# Tuning a minibinder against an aspartate/glutamate leucyltransferase

The target, an aspartate/glutamate leucyltransferase from Oceanospirillales: MFYRHTEDSNCGYLPNLQSNSIFIDPDSEPSLDQLNLLHLQGFRRSGKLVYRPQCPECNACHSSRIINADFRASKNQKKAIKRNLDIRLRWVEAEFNEEHYQLYQHYIAQRHQNGEMFPASRDQYKGFLIEGHGTHKFLELRDSENSLIGCCVVDIFYDGLSAIYSYFDPEQAKRSLGRFIVLALISQGQEMGLPYTYLGYWIKNSSKMNYKADYQPLEVFDGETWRKLISNETK

The starting minibinder, 84 residues long: SNKERLENLSPEEKKKIINFFYTAIMAHEGVLAFENQEEFEENLLKFLRQRISQKTFEEKLEEFGLIGEVKNFLISIAKVYISK

Backbone model:
């Protein structure tokens, strides 16, 4: 298994800082055991791409995880749970399905309807969300009429569920499905006896990534160890 | 040779390589947002086949709005394929 490095560039999340990334050679097929080890070392996966930021000037990009056993929902999180009590959760294989793809297209189109966006193709969807190294399934969210309103692409690791990507019906704004999907993963991880729910990178001073600290207790990876965020860091 | 392999990619191999680059873009940008994917794919293949310089390929990526970290990521991936 071969690691590759990008050149340094300006950090996309924090101004005036340099970053680079480590990625696994595109032709590699890491084993389940290798993927579990990489995941614990802060690597993420999208399709066959397995990568981690390596920030020589700043350790701002931290892989993050929730401790499932100690999780306590906030007021807004409890509201999101109550609002979505009618949703049914279903695990399915990561196989191409036209219903999933149509929801994905709807989600992407609504998020980017202004400007020069092109619709995603089936091949791009498959490369991004279907292909991988055999570690993922989909968690479907269906309403009481069995309509698909959300889907999360989830890696299932030895120690937790890792949220890779989620897409949901943009016309269901009142449900706060983005927030609910995270809460659903925590609940599913608890039912499966898994200690952690992984949310990808947390960045204290980035509005894009800062929201992950709303889920407590959150641990972050500093490149060597996992540590809990303390209350004065969550803002 | 690797140059011969990259010149003689089957349609399936070509699609697999191109889609890996799209996946890398999606991982950084969250969407694909450029007007002429056919032109992107053509210039990617030219660079993999060493028919255009890295500078020329970078200029093309910037025309598609792929700058900074994502540009460097795509260049690094391409260099892996070139160096096999």

The binder meets the site mainly through helices 2 and 5. Helix 5 covers a largely hydrophobic strand surface that includes target Phe23, Leu49 and Tyr51, edged by the acidic Glu7, Asp25 and Asp27. Helix 2 reaches from this surface to a target helix bearing Asp123, Gln124 and Phe128, and the following binder loop lies near target His112.

All structures and outcomes here are computed predictions, untested by experiment. Each candidate is made from the best design so far, called the parent, and compared with it.

## 1. Gln37Glu

Problem: What does Gln37Glu, in binder helix 3, do to the ranking?

Solution: The candidate ranks about level, so the parent stays. Gln37 hydrogen-bonds to target Gln124, whereas glutamate hardly reaches it. That bond appears to contribute little.

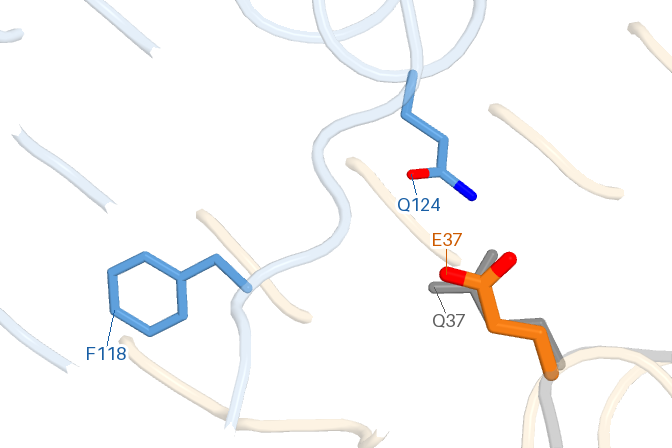
Gln37Glu near target Phe118 and Gln124, with the old side chain gray, the new one orange and target residues blue. Dashes in these pictures mark polar contacts in a single prediction; a bond that most other predictions lack is treated as absent in the text.

## 2. Thr23Tyr and Ala24Thr

Problem: How does the binder fare with Thr23Tyr and Ala24Thr in helix 2?

Solution: It ranks far lower and cannot be placed reliably on the target. In the parent, Thr23 rests against target Ser46 and Phe128 and hydrogen-bonds to the Gly127 backbone, while binder Ala24 grazes target Leu49. Larger side chains may crowd this close approach, though neither replacement is tested alone.

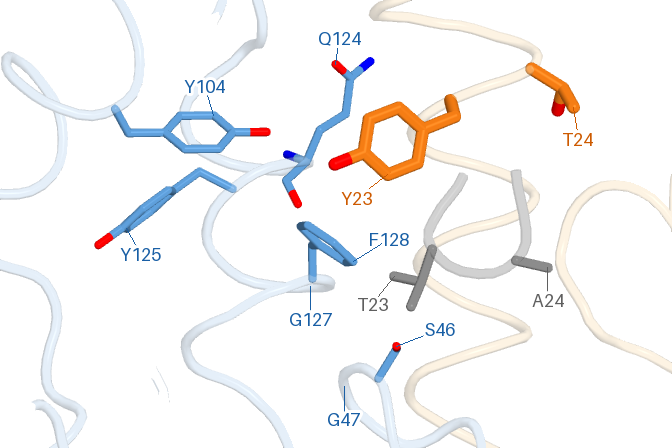
Thr23Tyr and Ala24Thr laid onto the parent's pose, near target Ser46, Gly127 and Phe128.

## 3. Phe73Asp

Problem: Is Phe73Asp, in binder helix 5, expected to help or hurt?

Solution: It is expected to hurt greatly. Phe73 lies across target Thr6, Ser21, Phe23, Leu49 and Tyr51, while aspartate only brushes Ser21. A short, charged side chain probably cannot cover this patch, and burying its charge is costly.

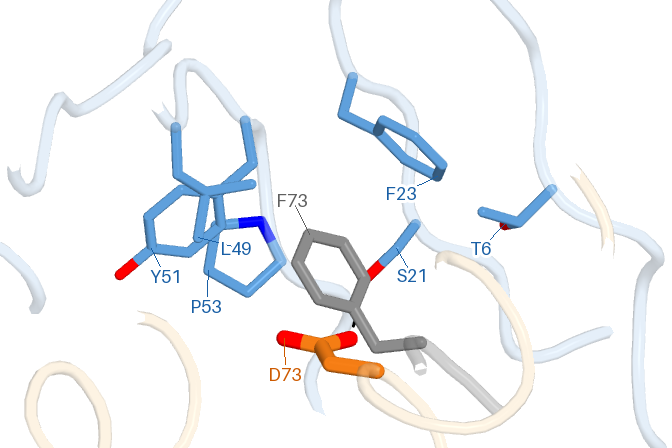
Phe73Asp among target Ser21, Phe23, Leu49 and Tyr51.

## 4. Asn19Phe and Val31Ala

Problem: What follows from Asn19Phe in binder helix 2 with Val31Ala in the next loop?

Solution: The ranking falls steeply, and the pose becomes uncertain. The parent sets Asn19 against target Asp123 and Val31 against target His112. A nonpolar ring beside an acid, or reduced loop packing, could be responsible.

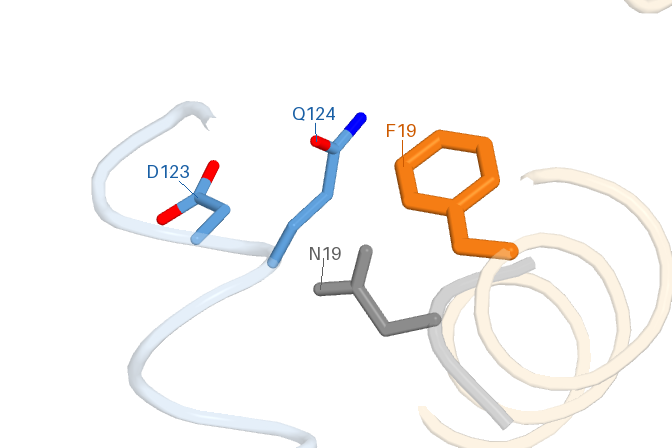
Asn19Phe laid onto the parent's pose, beside target Asp123 and Gln124.

## 5. Ser76Met and Lys84His

Problem: Where does a binder with Ser76Met in helix 5 and Lys84His at its tail rank?

Solution: Far below the parent. Methionine keeps serine's contacts with target Thr6 and Phe23 and adds His5, but histidine loses lysine's salt bridges to target Asp25 and Asp27. Histidine is mostly uncharged, so lost charge pairing is a plausible cause, as is bulk at binder position 76.

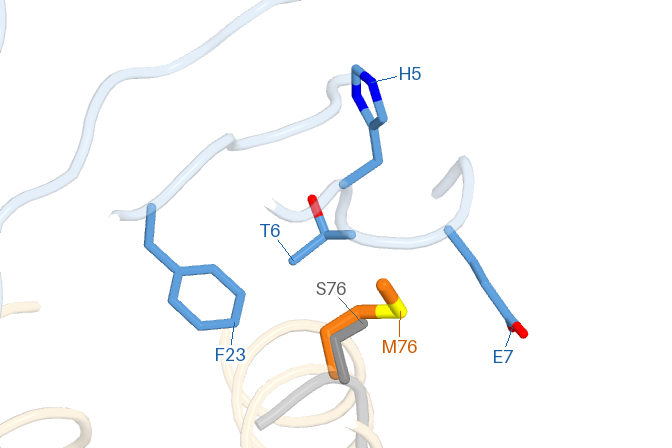
Ser76Met beside target His5, Thr6, Glu7 and Phe23.

## 6. Ser76Tyr and Val80Gln

Problem: What happens when binder helix 5 takes Ser76Tyr and Val80Gln?

Solution: This candidate ranks much lower, with no dependable pose. In the parent, both positions touch target Phe23, and Val80 also meets target Arg4. Tyrosine may be too large, or glutamine too polar beside the target's ring.

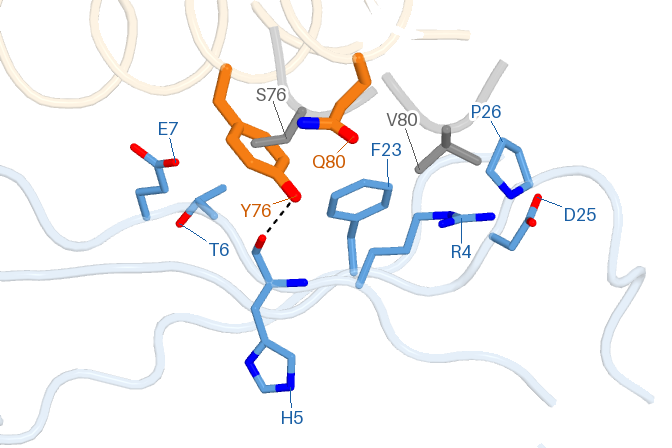
Ser76Tyr and Val80Gln with target Arg4, Thr6 and Phe23.

## 7. Met26Pro and Phe34Lys

Problem: How do Met26Pro in binder helix 2 and Phe34Lys in helix 3 compare with the parent?

Solution: The pair ranks higher and is carried forward. Binder Pro26 keeps methionine's contact with target Phe128 and adds Gln124. Phe34 has no lasting partner, but Lys34 lies against target Pro119 and forms a backbone-to-backbone hydrogen bond with it. Since proline restricts the backbone and the new bond needs no lysine charge, the gain may come from main-chain shape. Neither replacement can be credited alone.

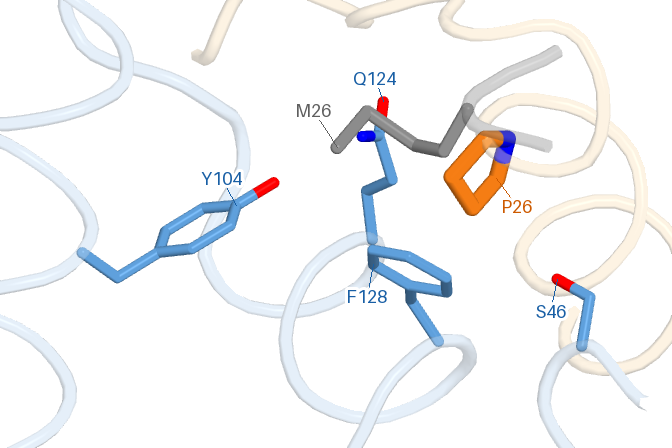
Met26Pro near target Ser46, Tyr104, Gln124 and Phe128.

## 8. Ala33Gly

Problem: What is the predicted effect of Ala33Gly in the binder loop?

Solution: It is expected to hurt badly. Ala33 sits against target Met117, whereas glycine only skims Phe118, Pro119 and Ser121. Binder Ala27 also leaves target Tyr51, and binder Glu29 loses its salt bridge to target Lys208. Glycine's flexibility may unsettle the whole segment.

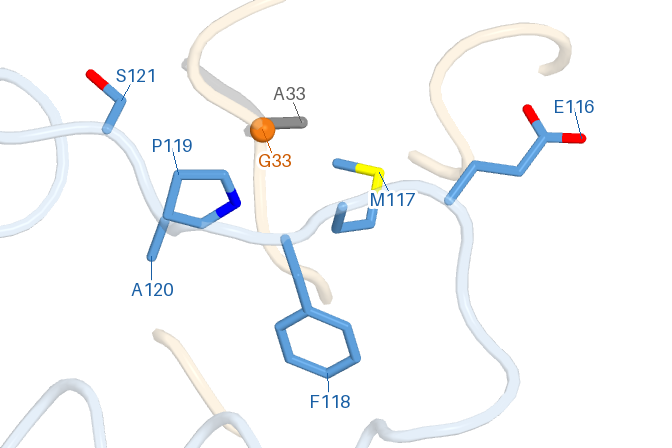
Ala33Gly beside the target stretch from Glu116 to Ser121.

## 9. Leu32Ala

Problem: How does Leu32Ala, in the same binder loop, rank?

Solution: Far lower. The Leu32 backbone hydrogen-bonds to target Ser121 and Gln124, while alanine rests on target Pro119 instead. Binder Pro26 also loses target Phe128. Alanine has the same backbone groups, so leucine's side chain probably helps position them.

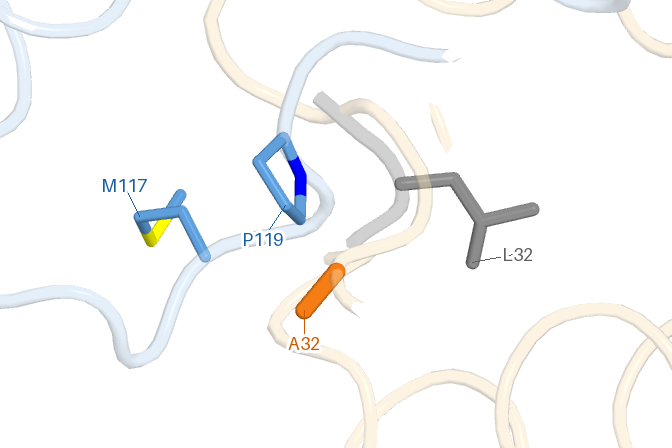
Leu32Ala near target Met117 and Pro119, with the parent laid onto the new pose.

## 10. Phe64Met

Problem: Does Phe64Met, in binder helix 4, move the ranking?

Solution: It is essentially unchanged, and the parent is retained. Phenylalanine only grazes target Met117 and methionine has no consistent contact, which suggests a peripheral position.

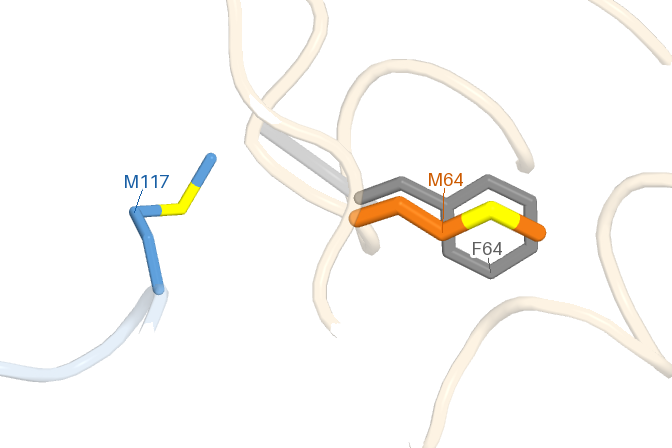
Phe64Met with target Met117.

## 11. Phe20Gln and Val31Tyr

Problem: What comes of Phe20Gln in binder helix 2 with Val31Tyr in the loop?

Solution: The candidate ranks lower. Phe20 covers target Pro26, Lys48 and Leu49, of which glutamine keeps only Pro26. Tyr31 retains valine's contacts with target Ile108 and His112 but trades Met117 and Ala120 for Phe118. Lost hydrophobic cover at binder position 20 is a plausible cause, though the pair does not isolate it.

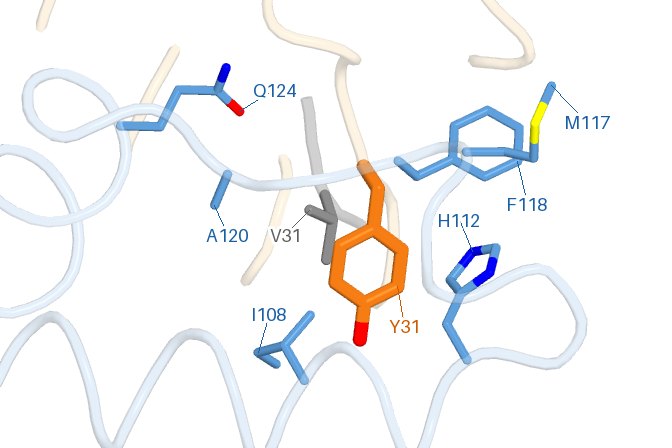
Val31Tyr among target Ile108, His112, Met117, Phe118 and Ala120.

## 12. Asn36Tyr and Ser76Leu

Problem: Are Asn36Tyr in binder helix 3 and Ser76Leu in helix 5 expected to help or hurt?

Solution: They are expected to hurt severely, and no trustworthy pose emerges. The parent's Asn36 has no regular target partner, while Ser76 touches target Thr6 and hydrogen-bonds to the Glu7 backbone. Methionine, tyrosine and leucine at binder position 76 all accompany large drops, suggesting limited room, although each comes with a second replacement.

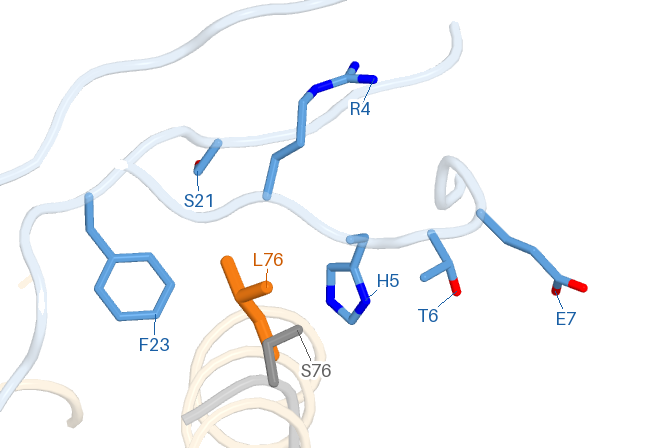
Ser76Leu near target Thr6, Glu7 and Phe23.

## 13. Phe20Arg

Problem: Where does Phe20Arg, in helix 2, place the binder?

Solution: Below the parent. Arginine forms salt bridges with target Asp27 and Glu131 and hydrogen-bonds to the backbone of target Pro26. However, it loses target Leu49 and brings positive charge close to Lys48. As with glutamine, a polar side chain seems a poor substitute for the ring, even with new charge pairs.

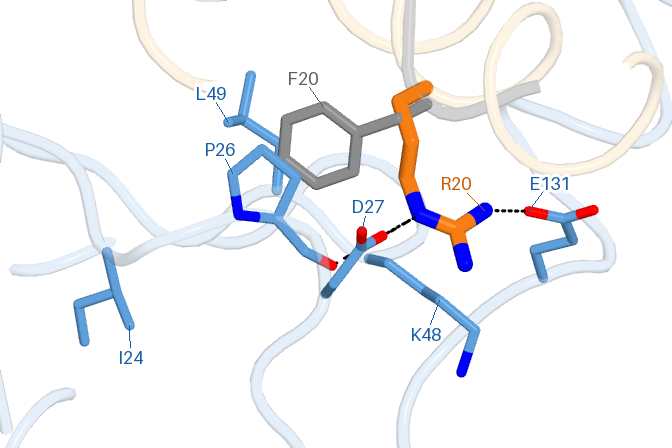
Phe20Arg among target Pro26, Asp27, Lys48, Leu49 and Glu131.

## 14. Asn19Lys and Ala33Pro

Problem: How does the binder respond to Asn19Lys in helix 2 and Ala33Pro in the loop?

Solution: It ranks lower. Asn19 has no stable contact in this parent, and lysine gains a salt bridge to target Glu131. Pro33 meets target Phe118 in place of Met117, while binder Val31 loses target Ile108 and Ala120. Disturbed loop packing may outweigh the bridge, but the replacements' effects cannot be separated.

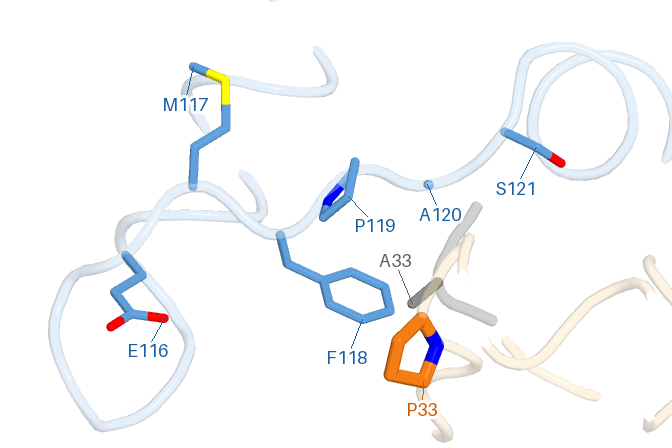
Ala33Pro alongside target Met117, Phe118 and Pro119.

## 15. Val31Tyr and Phe73Met

Problem: What results from Val31Tyr in the binder loop with Phe73Met in helix 5?

Solution: This candidate ranks higher and becomes the parent. Tyr31 keeps target Ile108, His112 and Ala120, exchanges Met117 for Phe118, and hydrogen-bonds to the backbones of Phe118, Pro119 and Ala120, which valine's side chain cannot do. Met73 holds target Thr6, Leu49 and Tyr51 and trades Ser21 for Phe23, preserving the nonpolar cover that aspartate loses.

Val31Tyr also appears in the lower-ranking candidate 11, without these bonds. Its value may depend on context, and the gain here belongs to the pair.

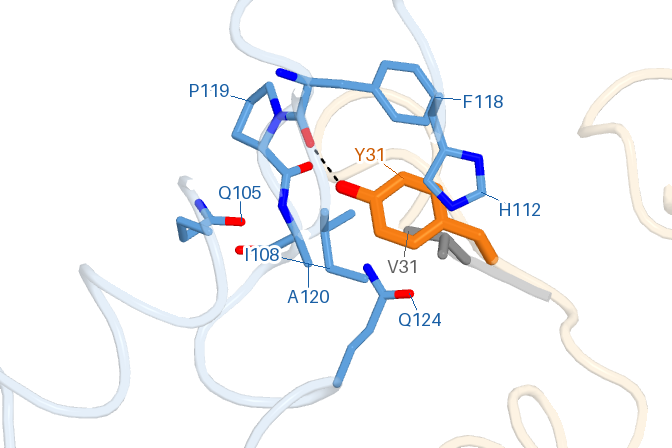
Val31Tyr with target Ile108, His112, Phe118, Pro119 and Ala120.

## 16. His28Leu

Problem: What is expected of His28Leu in binder helix 2?

Solution: It is expected to hurt. Histidine lightly touches target Ser21 and Tyr51, and leucine only Tyr51, so direct contacts explain little. The effect may be indirect, since binder Thr23 loses hydrogen bonds to target Lys48 and Gly127, and binder Lys34 loses its bond to target Pro119.

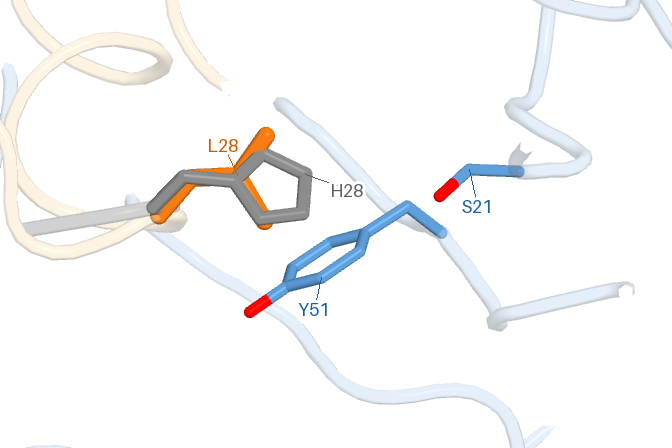
His28Leu near target Ser21 and Tyr51.

## 17. Thr23Gly

Problem: How does Thr23Gly, in binder helix 2, compare with the parent?

Solution: It ranks higher and is kept. Threonine touches target Gly47 and Gly127 and hydrogen-bonds to the backbones of Ser46, Gly47, Lys48 and Gly127. Glycine retains only the bond from its own backbone to target Ser46, so the contacts do not explain the gain. Removing the side chain may ease a tight fit, which would agree with the drop for the pair containing Thr23Tyr.

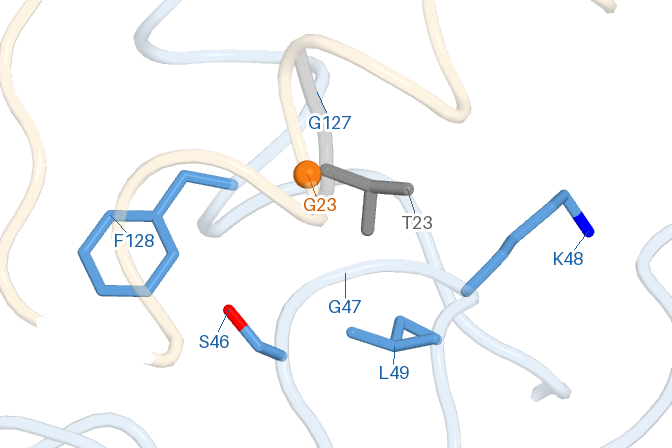
Thr23Gly beside target Ser46, Gly47, Lys48 and Gly127.

## What this target wants

The best design overall: SNKERLENLSPEEKKKIINFFYGAIPAHEGYLAKENQEEFEENLLKFLRQRISQKTFEEKLEEFGLIGEVKNMLISIAKVYISK

It carries Thr23Gly, Met26Pro, Val31Tyr, Phe34Lys and Phe73Met, ranks far higher than the start, and has a confidently predicted interface.

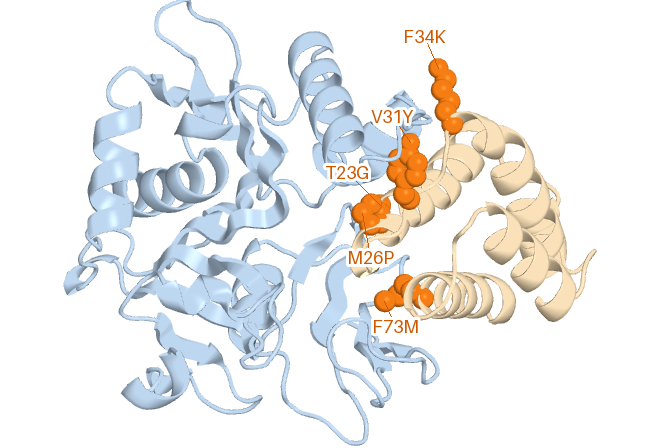
The final complex, with the target pale blue, the binder pale orange and side chains that differ from the start as orange spheres.

The predictions favor hydrophobic cover of the target's strand surface: phenylalanine at binder position 20 over target Pro26 and Leu49, and methionine or phenylalanine at binder position 73 over target Leu49 and Tyr51. Charged replacements rank lower at both. Small residues seem to suit the close approaches, with glycine favored at binder position 23 and, less certainly, serine at 76.

Along target residues 118 to 124, the predictions favor a binder loop shaped for backbone hydrogen bonds. Binder Pro26, Tyr31 and Lys34 fit this arrangement, although each arrives in a pair, and His28, Leu32 and Ala33 are best retained. Trimming either of the last two is expected to hurt greatly.

At the rim, the favored design pairs binder Lys79 with target Glu7, binder Lys84 with target Asp25 and Asp27, and binder Glu29 with target Lys208, though none is tested alone. The predictions weigh against adding salt bridges at the expense of hydrophobic cover or loop packing.